# Minibinder substitutions against peptide deformylase

The target is peptide deformylase from Rhodobacterales.

Target sequence: MSILEIVRWPDPRLAETCAPIEEITPEIEQLAADMLETMYAAPGRGLAGPQVGAMLRIFVMDAGWKDDKPDPLVCINPMFQEIGEERVTNTEGCLSIPGISTDISRPTQVQMVWTGVNGGRYVQSFEGAAALIAQHEMDHLDGVVTFDHLDAKTRAAKIAEFEAQ

Starting binder sequence: GYLTEEQLKYLLARAYRIADRAKVPNANEKIREFTKKVKEFVASRGPNGRITLEEFRKIFLEYFSEELWERLKKALELHNKINQ

Backbone model:
């Protein structure tokens, strides 16, 4: 297992749509393992393929590990099938934009479908922190970062804050 | 042809995310009204009602731009490739 380099905004790879994974090869299995190790080492609760330079539709997450309740997920070719109507505004950080906190409104519940590293197909409803993390990581697969959720004035202020660091 | 139930669920969830992120004015209201209209259209065709991609597109364009449609169409193409 290797600690991968985390891609930093404004790297253009963070703004690109990732390609589907057509086959789970040993290289994909290794990538998933390396992404989990990288996520834990950072530390983070989620990490998407483009954040480690892999332009593929894969992300990893573990919503509970910092609370001594580890439950690692590797999500290959994930998609949402349902999105709940209730929303919450939470402060989000991003490993690719260190030191910046962004207030983002998101649905509190999503139903996600994905392929696991074993090739199995999974369907699960996520709530609370896990739902927010899954949506954050899904955004990365679509070339969306936290700045993209902001109006123009707030975005400019957050970018200025980041660049002043 | 007609969208499968799975394709329709995907399209509705993806349209939500695309429109929400694009900061469309009144996005949440438009998403709710769009979703309601699609479901009413399907229901108007009976208990086994279905909707074609072109019919879905026509309803979508009543609420959102052609640019957002192209993003959604590309997303569906990726979705279909994954689920083949």
């Amino acid at each position: 297992m290797s600690i991968l380099e985390i891609v930093r905004w404004p790297d253009p790879r963070l703004a690109e749509t990732c390609a589907p994974i057509e086959e789970i090869t040993p290289e994909i299995e290794q990538l998933a393992a390396d992404m989990l190790e990288t996520m834990y080492a950072a530390p983070g609760r989620g990490l998407a393929g483009p954040q480690v330079g892999a332009m593929l539709r894969i992300f990893v997450m573990d919503a509970g590990w910092k609370d001594d309740k580890p439950d690692p997920l590797v999500c290959i070719n994930p998609m949402f099938q349902e999105i709940g109507e209730e929303r919450v505004t939470n402060t989000e950080g991003c490993l690719s934009i260190p030191g910046i906190s962004t207030d983002i409104s998101r649905p509190t519940q999503v139903q996600m479908v994905w392929t696991g590293v074993n090739g199995g197909r999974y369907v699960q409803s996520f709530e609370g922190a896990a739902a927010l993390i899954a949506q954050h990581e899904m955004d990365h697969l679509d070339g969306v970062v936290t700045f993209d959720h902001l109006d123009a004035k707030t975005r400019a202020a957050k970018i200025a804050e980041f660049e002043a660091q | 042809g007609y969208l499968t139930e799975e394709q329709l669920k995907y399209l509705l969830a993806r349209a939500y995310r695309i429109a929400d992120r694009a900061k469309v004015p009144n996005a949440n209201e438009k998403i709710r009204e769009f979703t309601k209209k699609v479901k009413e259209f399907v229901a108007s065709r009976g208990p086994n009602g279905r909707i074609t991609l072109e019919e879905f597109r026509k309803i979508f364009l009543e609420y959102f731009s052609e640019e957002l449609w192209e993003r959604l169409k590309k997303a569906l193409e990726l979705h279909n490739k994954i689920n083949q």

All structures and effects on binding here are computed predictions, presumably reasonable but not measured.

## 1. E6→R/K9→Y

Both residues sit on binder helix 1, where E6 grazes target M79 and Q81, and K9 grazes Q81. In predicted binding, the variant falls far short of the starting design, which is kept.

No reliable bound arrangement emerges. Such light contacts do not explain so large a loss, and the effects of the two substitutions cannot be separated.

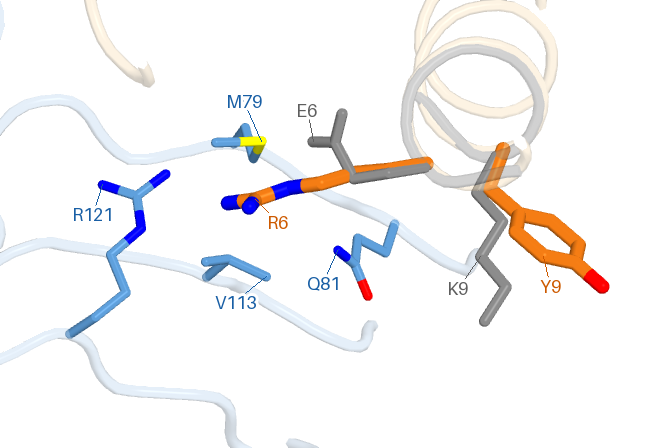
E6→R/K9→Y overlaid on the earlier pose, with old side chains gray, new ones orange, and target M79, Q81, V113 and R121 blue. These views use one predicted model apiece and draw its polar contacts as dashes; only those that persist from model to model count as bonds in the text.

## 2. H79→R

H79, on binder helix 4, rests against M79 on a target strand. The binder bearing H79→R is predicted to engage the target far less tightly than the starting design, so H79 stays.

The variant cannot be placed on the target with confidence. A compact ring probably suits the nonpolar methionine better than a long, charged side chain does.

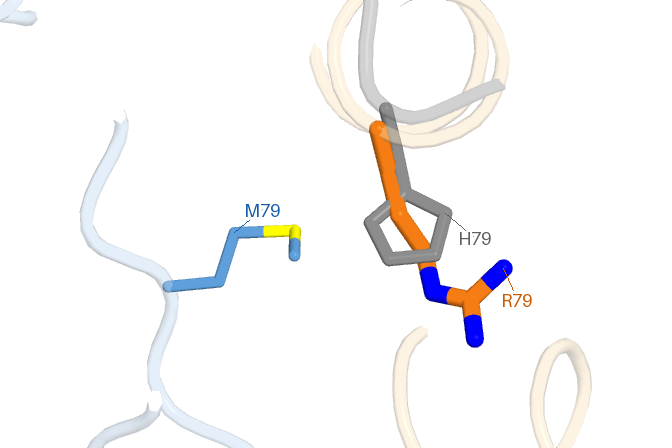
Binder H79→R beside target M79.

## 3. I82→R

I82, also on binder helix 4, lies against target loop residues P20 and N77. Engineered into the starting design, I82→R greatly loosens predicted binding and is dropped.

The modelled complex is too uncertain to show new contacts. Arginine plausibly disrupts a close hydrophobic fit against the proline and brings a charge that is costly to shield from water.

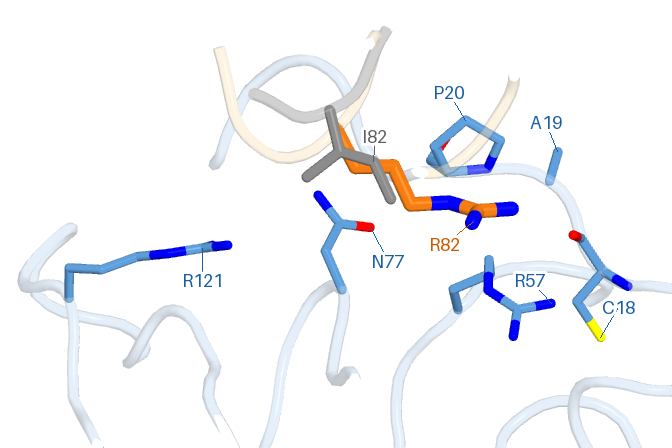
I82→R overlaid on the earlier pose, near target P20, R57 and N77.

## 4. Y10→K

The ring of Y10, on binder helix 1, leans on target M79. With Y10→K on the binder, predicted binding is sharply down against the starting design, which remains the best design so far.

No dependable pose is found. Lysine lacks the broad aromatic face that methionine often favors, so target M79 likely loses an important packing partner.

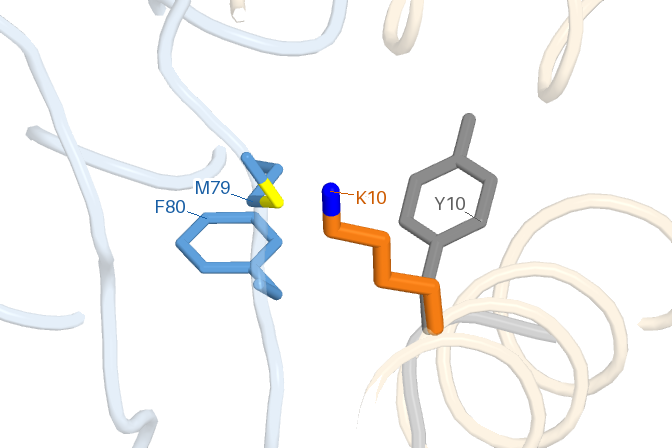
Y10→K overlaid on the earlier pose, with target M79 and F80.

## 5. E6→Q/R17→T

On binder helix 1, E6 only brushes target M79 and Q81, whereas R17 lies across target F80, I83 and M138 and forms a salt bridge with D139. In silico, the variant's affinity declines steeply relative to the starting design, and neither substitution is kept.

Its position on the target is unresolved. Threonine is too short to reproduce arginine's packing and has no charge to pair, making R17→T the likelier cause, though it is not tested alone.

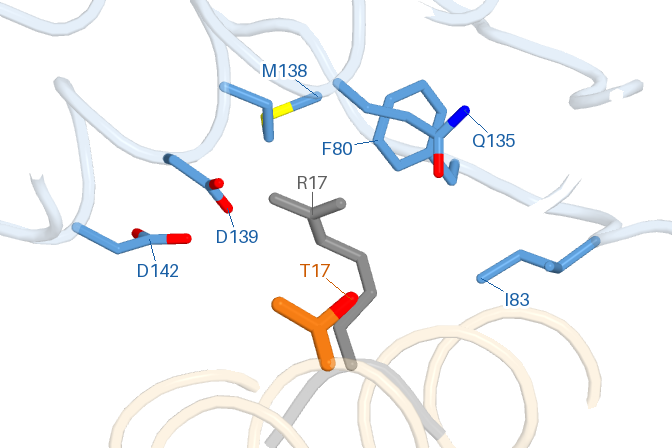
R17→T overlaid on the earlier pose, among target F80, I83, M138 and D139.

## 6. R21→I

R21, near the end of binder helix 1, contacts V144 in a target loop. Assessed for binding, the R21→I variant is predicted to hold the target more strongly than the starting design, and it becomes the best design so far.

I21 settles against target H149, and binder R17 gains a salt bridge with target D142. A compact hydrophobic side chain may suit this patch better, and removing a nearby positive charge may help R17 pair with the acid.

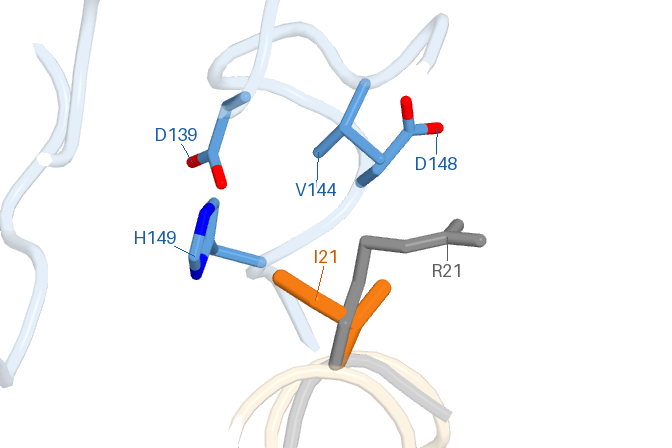
R21→I with target D139, V144, D148 and H149.

## 7. A13→W

A13, in the middle of binder helix 1, sits against target strand residues F80, Q81 and I83. In modelled binding, the A13→W variant underperforms the best design so far by a wide margin and is discarded.

No credible complex forms in the prediction. Since a methyl group already reaches the strand, tryptophan's bulk probably forces the helix away from it.

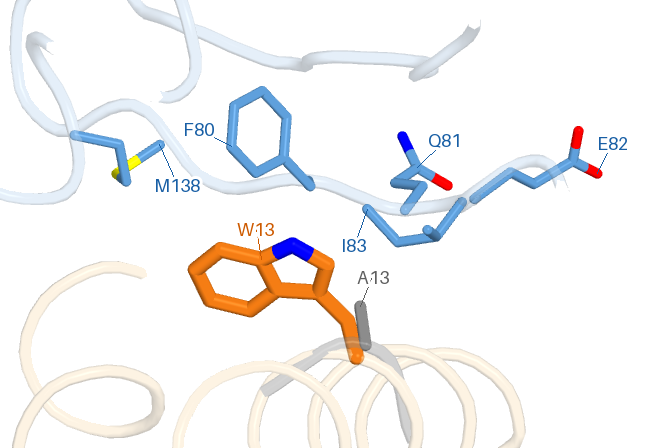
A13→W with target F80, Q81, I83 and M138.

## 8. R17→K/I82→R

Binder R17 covers target F80, I83 and M138 and now pairs with D139 and D142, while binder I82 meets target P20 and N77. The binder bearing both substitutions is expected to engage the target much less tightly than the best design so far, so neither carries forward.

The bound geometry is uncertain. I82→R was already very damaging alone and could account for this result, which leaves open whether lysine can serve at position 17.

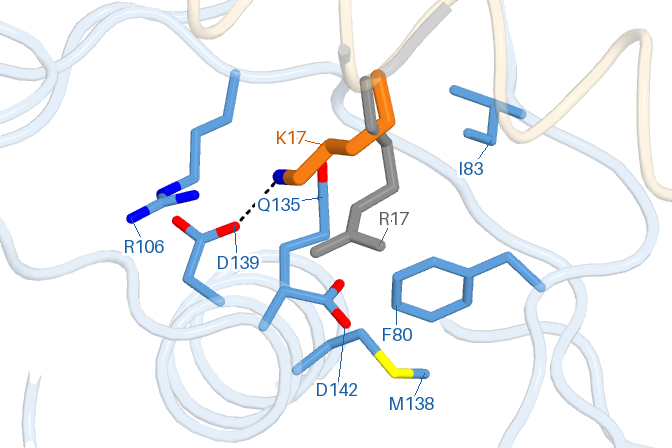
R17→K among target F80, I83, M138, D139 and D142.

## 9. Y16→R/F41→L

Y16, on binder helix 1, touches target I83 and P107 and hydrogen-bonds to R87. F41, on binder helix 2, has no lasting target contact. Engineered into the best design so far, the pair tightens predicted binding, and both substitutions are adopted.

R16 still touches target I83 but trades the other contacts for a hydrogen bond to the backbone of G84. L41 stays off the interface. Elsewhere, binder E6 leaves target M79 and forms a salt bridge with R121, and binder K23 moves its hydrogen bond from the backbone of target H149 to that of D148. Arginine's reach to the target loop may help, but so might a shift in the binder's own packing around L41.

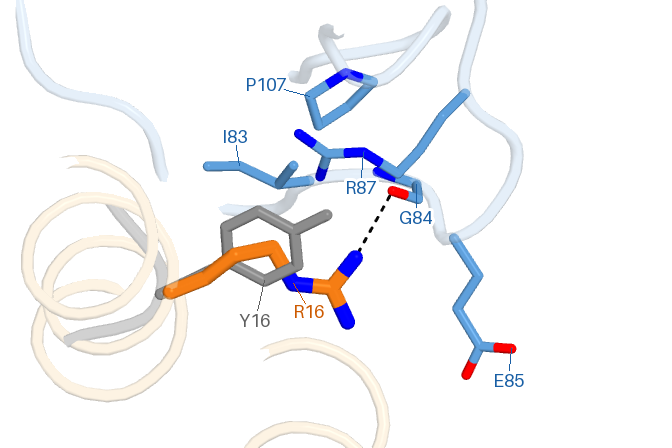
Y16→R with target I83, G84, R87 and P107.

## 10. K9→M/Y10→K

These neighbors on binder helix 1 face a target strand, K9 against Q81 and Y10 against M79. With K9→M/Y10→K on the binder, computed binding is far down against the best design so far, and the pair is rejected.

The variant has no well-defined placement. Y10→K did the same alone, so losing the ring is probably enough, and methionine at position 9 does not compensate.

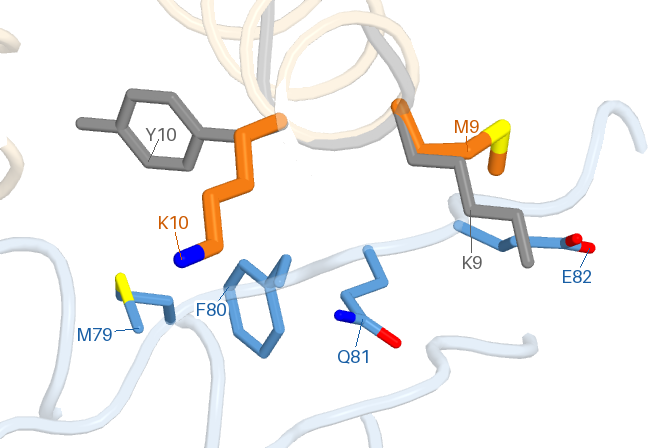
K9→M/Y10→K overlaid on the earlier pose, with target M79, F80, Q81 and E82.

## 11. Y10→F/R14→K

On binder helix 1, Y10 contacts target M79 and R14 forms a salt bridge with target D142. In silico, the variant's affinity improves over the best design so far, and both substitutions carry forward.

F10 and K14 keep those same partners, while binder R17 loses its bridge to target D142. The tyrosine hydroxyl appears dispensable, and lysine supplies the positive charge at position 14. The contacts do not clearly explain the gain or show which substitution provides it.

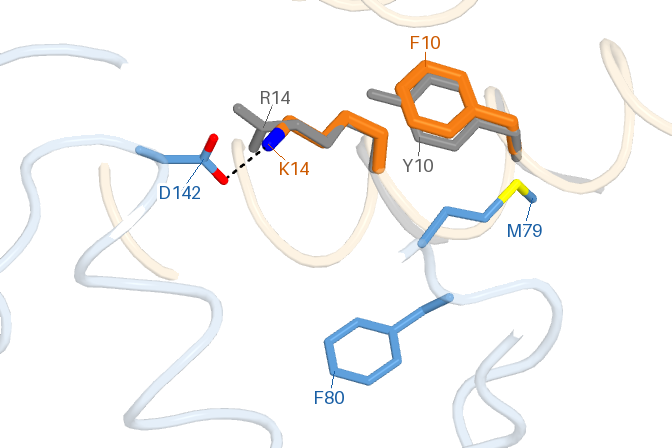
Y10→F/R14→K with target M79, F80 and D142.

## 12. E6→M/I21→R

At opposite ends of binder helix 1, E6 pairs with target R121 and I21 now nestles against target V144 and H149. When binding is assessed, the variant is predicted to bind less strongly than the best design so far and is set aside.

M6 makes no persistent contact, and R21 lies against target V144 and D148 but not H149. The decline agrees with the earlier preference for isoleucine at position 21, though the lost salt bridge may also contribute.

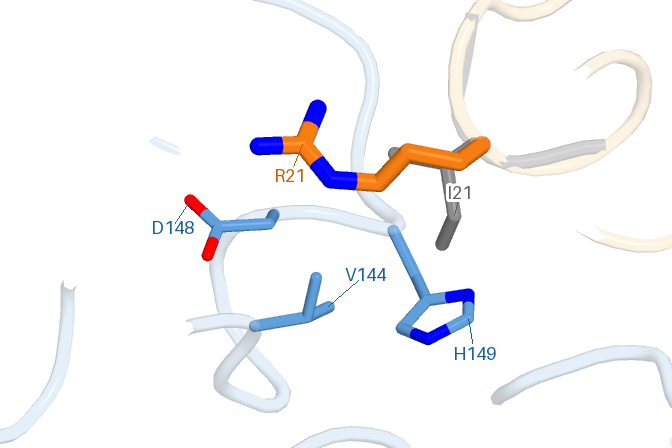
Binder I21→R with target V144, D148 and H149.

## 13. F10→I/N28→E

F10 on binder helix 1 rests on target M79, and N28 on binder helix 2 just reaches target R87. The variant's predicted binding underperforms that of the best design so far, which is retained.

I10 touches target M79 and Q81, and E28 forms a salt bridge with target R87. Binder E6 gains a hydrogen bond to target Q81 and binder K81 a bridge to target E22, while binder R32 loses its bridge to target E85. The new polar contacts may fail to offset the loss of the ring or of that bridge, but neither substitution is isolated.

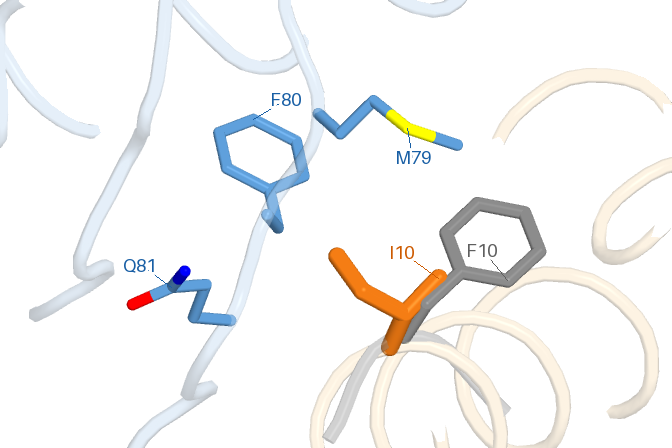
F10→I with target M79, F80 and Q81.

## 14. I31→A

I31 sits on binder helix 2 without consistently touching the target. The binder bearing I31→A is predicted to engage the target about as tightly as the best design so far, which keeps I31.

A31 also stays clear of the target, although binder R16 gains a hydrogen bond to the backbone of target I83, and binder N28 settles against target R87. Bulk at position 31 seems to matter little to the interface.

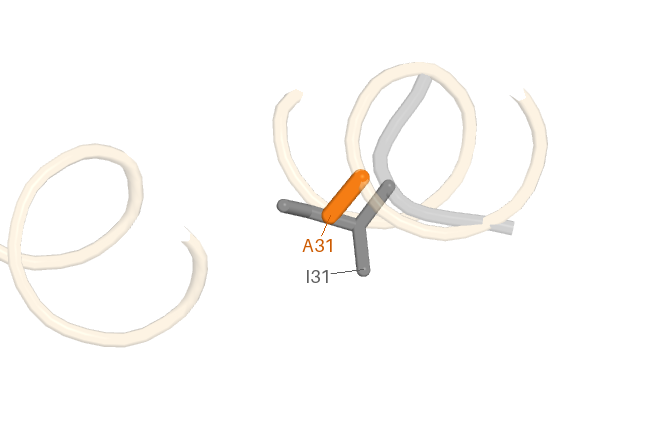
I31→A on the binder, with no target residue near enough to draw.

## 15. K23→R

K23, in the loop after binder helix 1, lies along target H149 and L150 and hydrogen-bonds to the backbone of D148 and L150. Engineered into the best design so far, K23→R roughly preserves predicted binding and is not adopted.

R23 hydrogen-bonds to the backbone of target H149 and rests against L150 and D151. This stretch apparently accepts either long, basic hydrogen-bond donor.

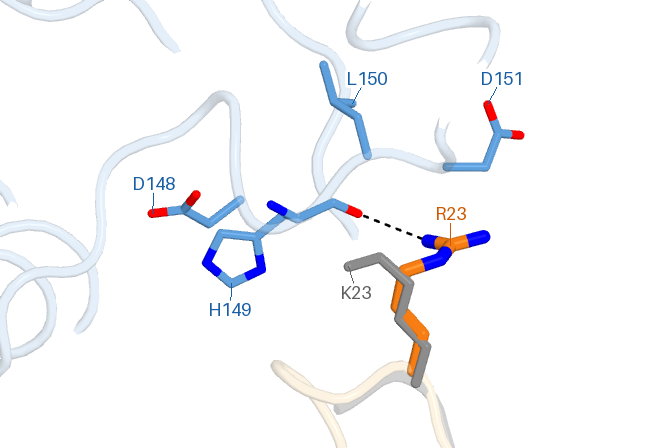
K23→R with target D148, H149, L150 and D151.

## 16. I82→V

I82, on binder helix 4, still contacts target P20 and N77. With I82→V on the binder, predicted binding is about flat against the best design so far, and I82 stays.

V82 keeps those partners and adds target E22, while binder L78 loses contact with target R57. Unlike arginine, valine retains the branched hydrophobic character this site seems to favor.

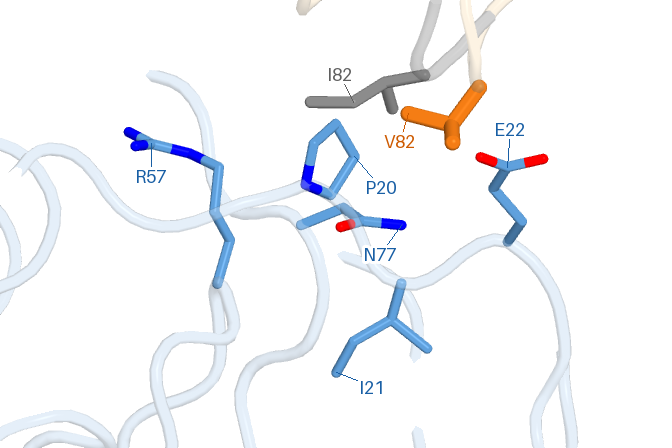
I82→V with target P20, E22, R57 and N77.

## Final design and target preferences

The best design overall carries Y10→F/R14→K/Y16→R/R21→I/F41→L. It is predicted to bind far better than the starting design, with a confidently modelled interface.

Final binder sequence: GYLTEEQLKFLLAKARRIADIAKVPNANEKIREFTKKVKELVASRGPNGRITLEEFRKIFLEYFSEELWERLKKALELHNKINQ

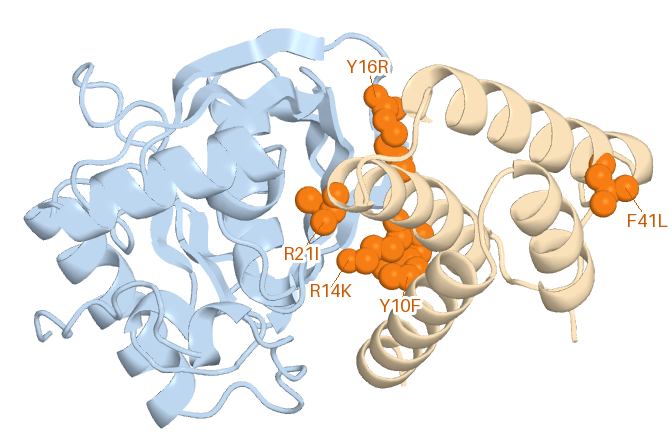
The final complex, with the target pale blue, the binder pale orange, and side chains that differ from the start as orange spheres.

The predictions favor close packing of binder helix 1 along the target strand from M79 to I83, with an aromatic ring at binder position 10 and a small residue at 13. On helix 4, they favor histidine over arginine at 79, against target M79, and isoleucine or valine at 82, against target P20 and N77. At binder position 21, isoleucine is preferred to arginine beside target V144 and H149.

Around this packing, the favored design pairs opposite charges. Binder K14 and R17 meet target D142 and D139, with R17 also covering a nonpolar patch. Binder E6, D20 and R32 meet target R121, R87 and E85, respectively, although none of these pairings is tested alone. Long basic side chains at binder positions 16 and 23 reach the target backbone, and either lysine or arginine serves at 23.

The predictions argue against tryptophan's bulk at binder position 13, long positive side chains at 10, 79 or 82, and probably a short residue at 17. Added polar contacts alone do not guarantee stronger predicted binding.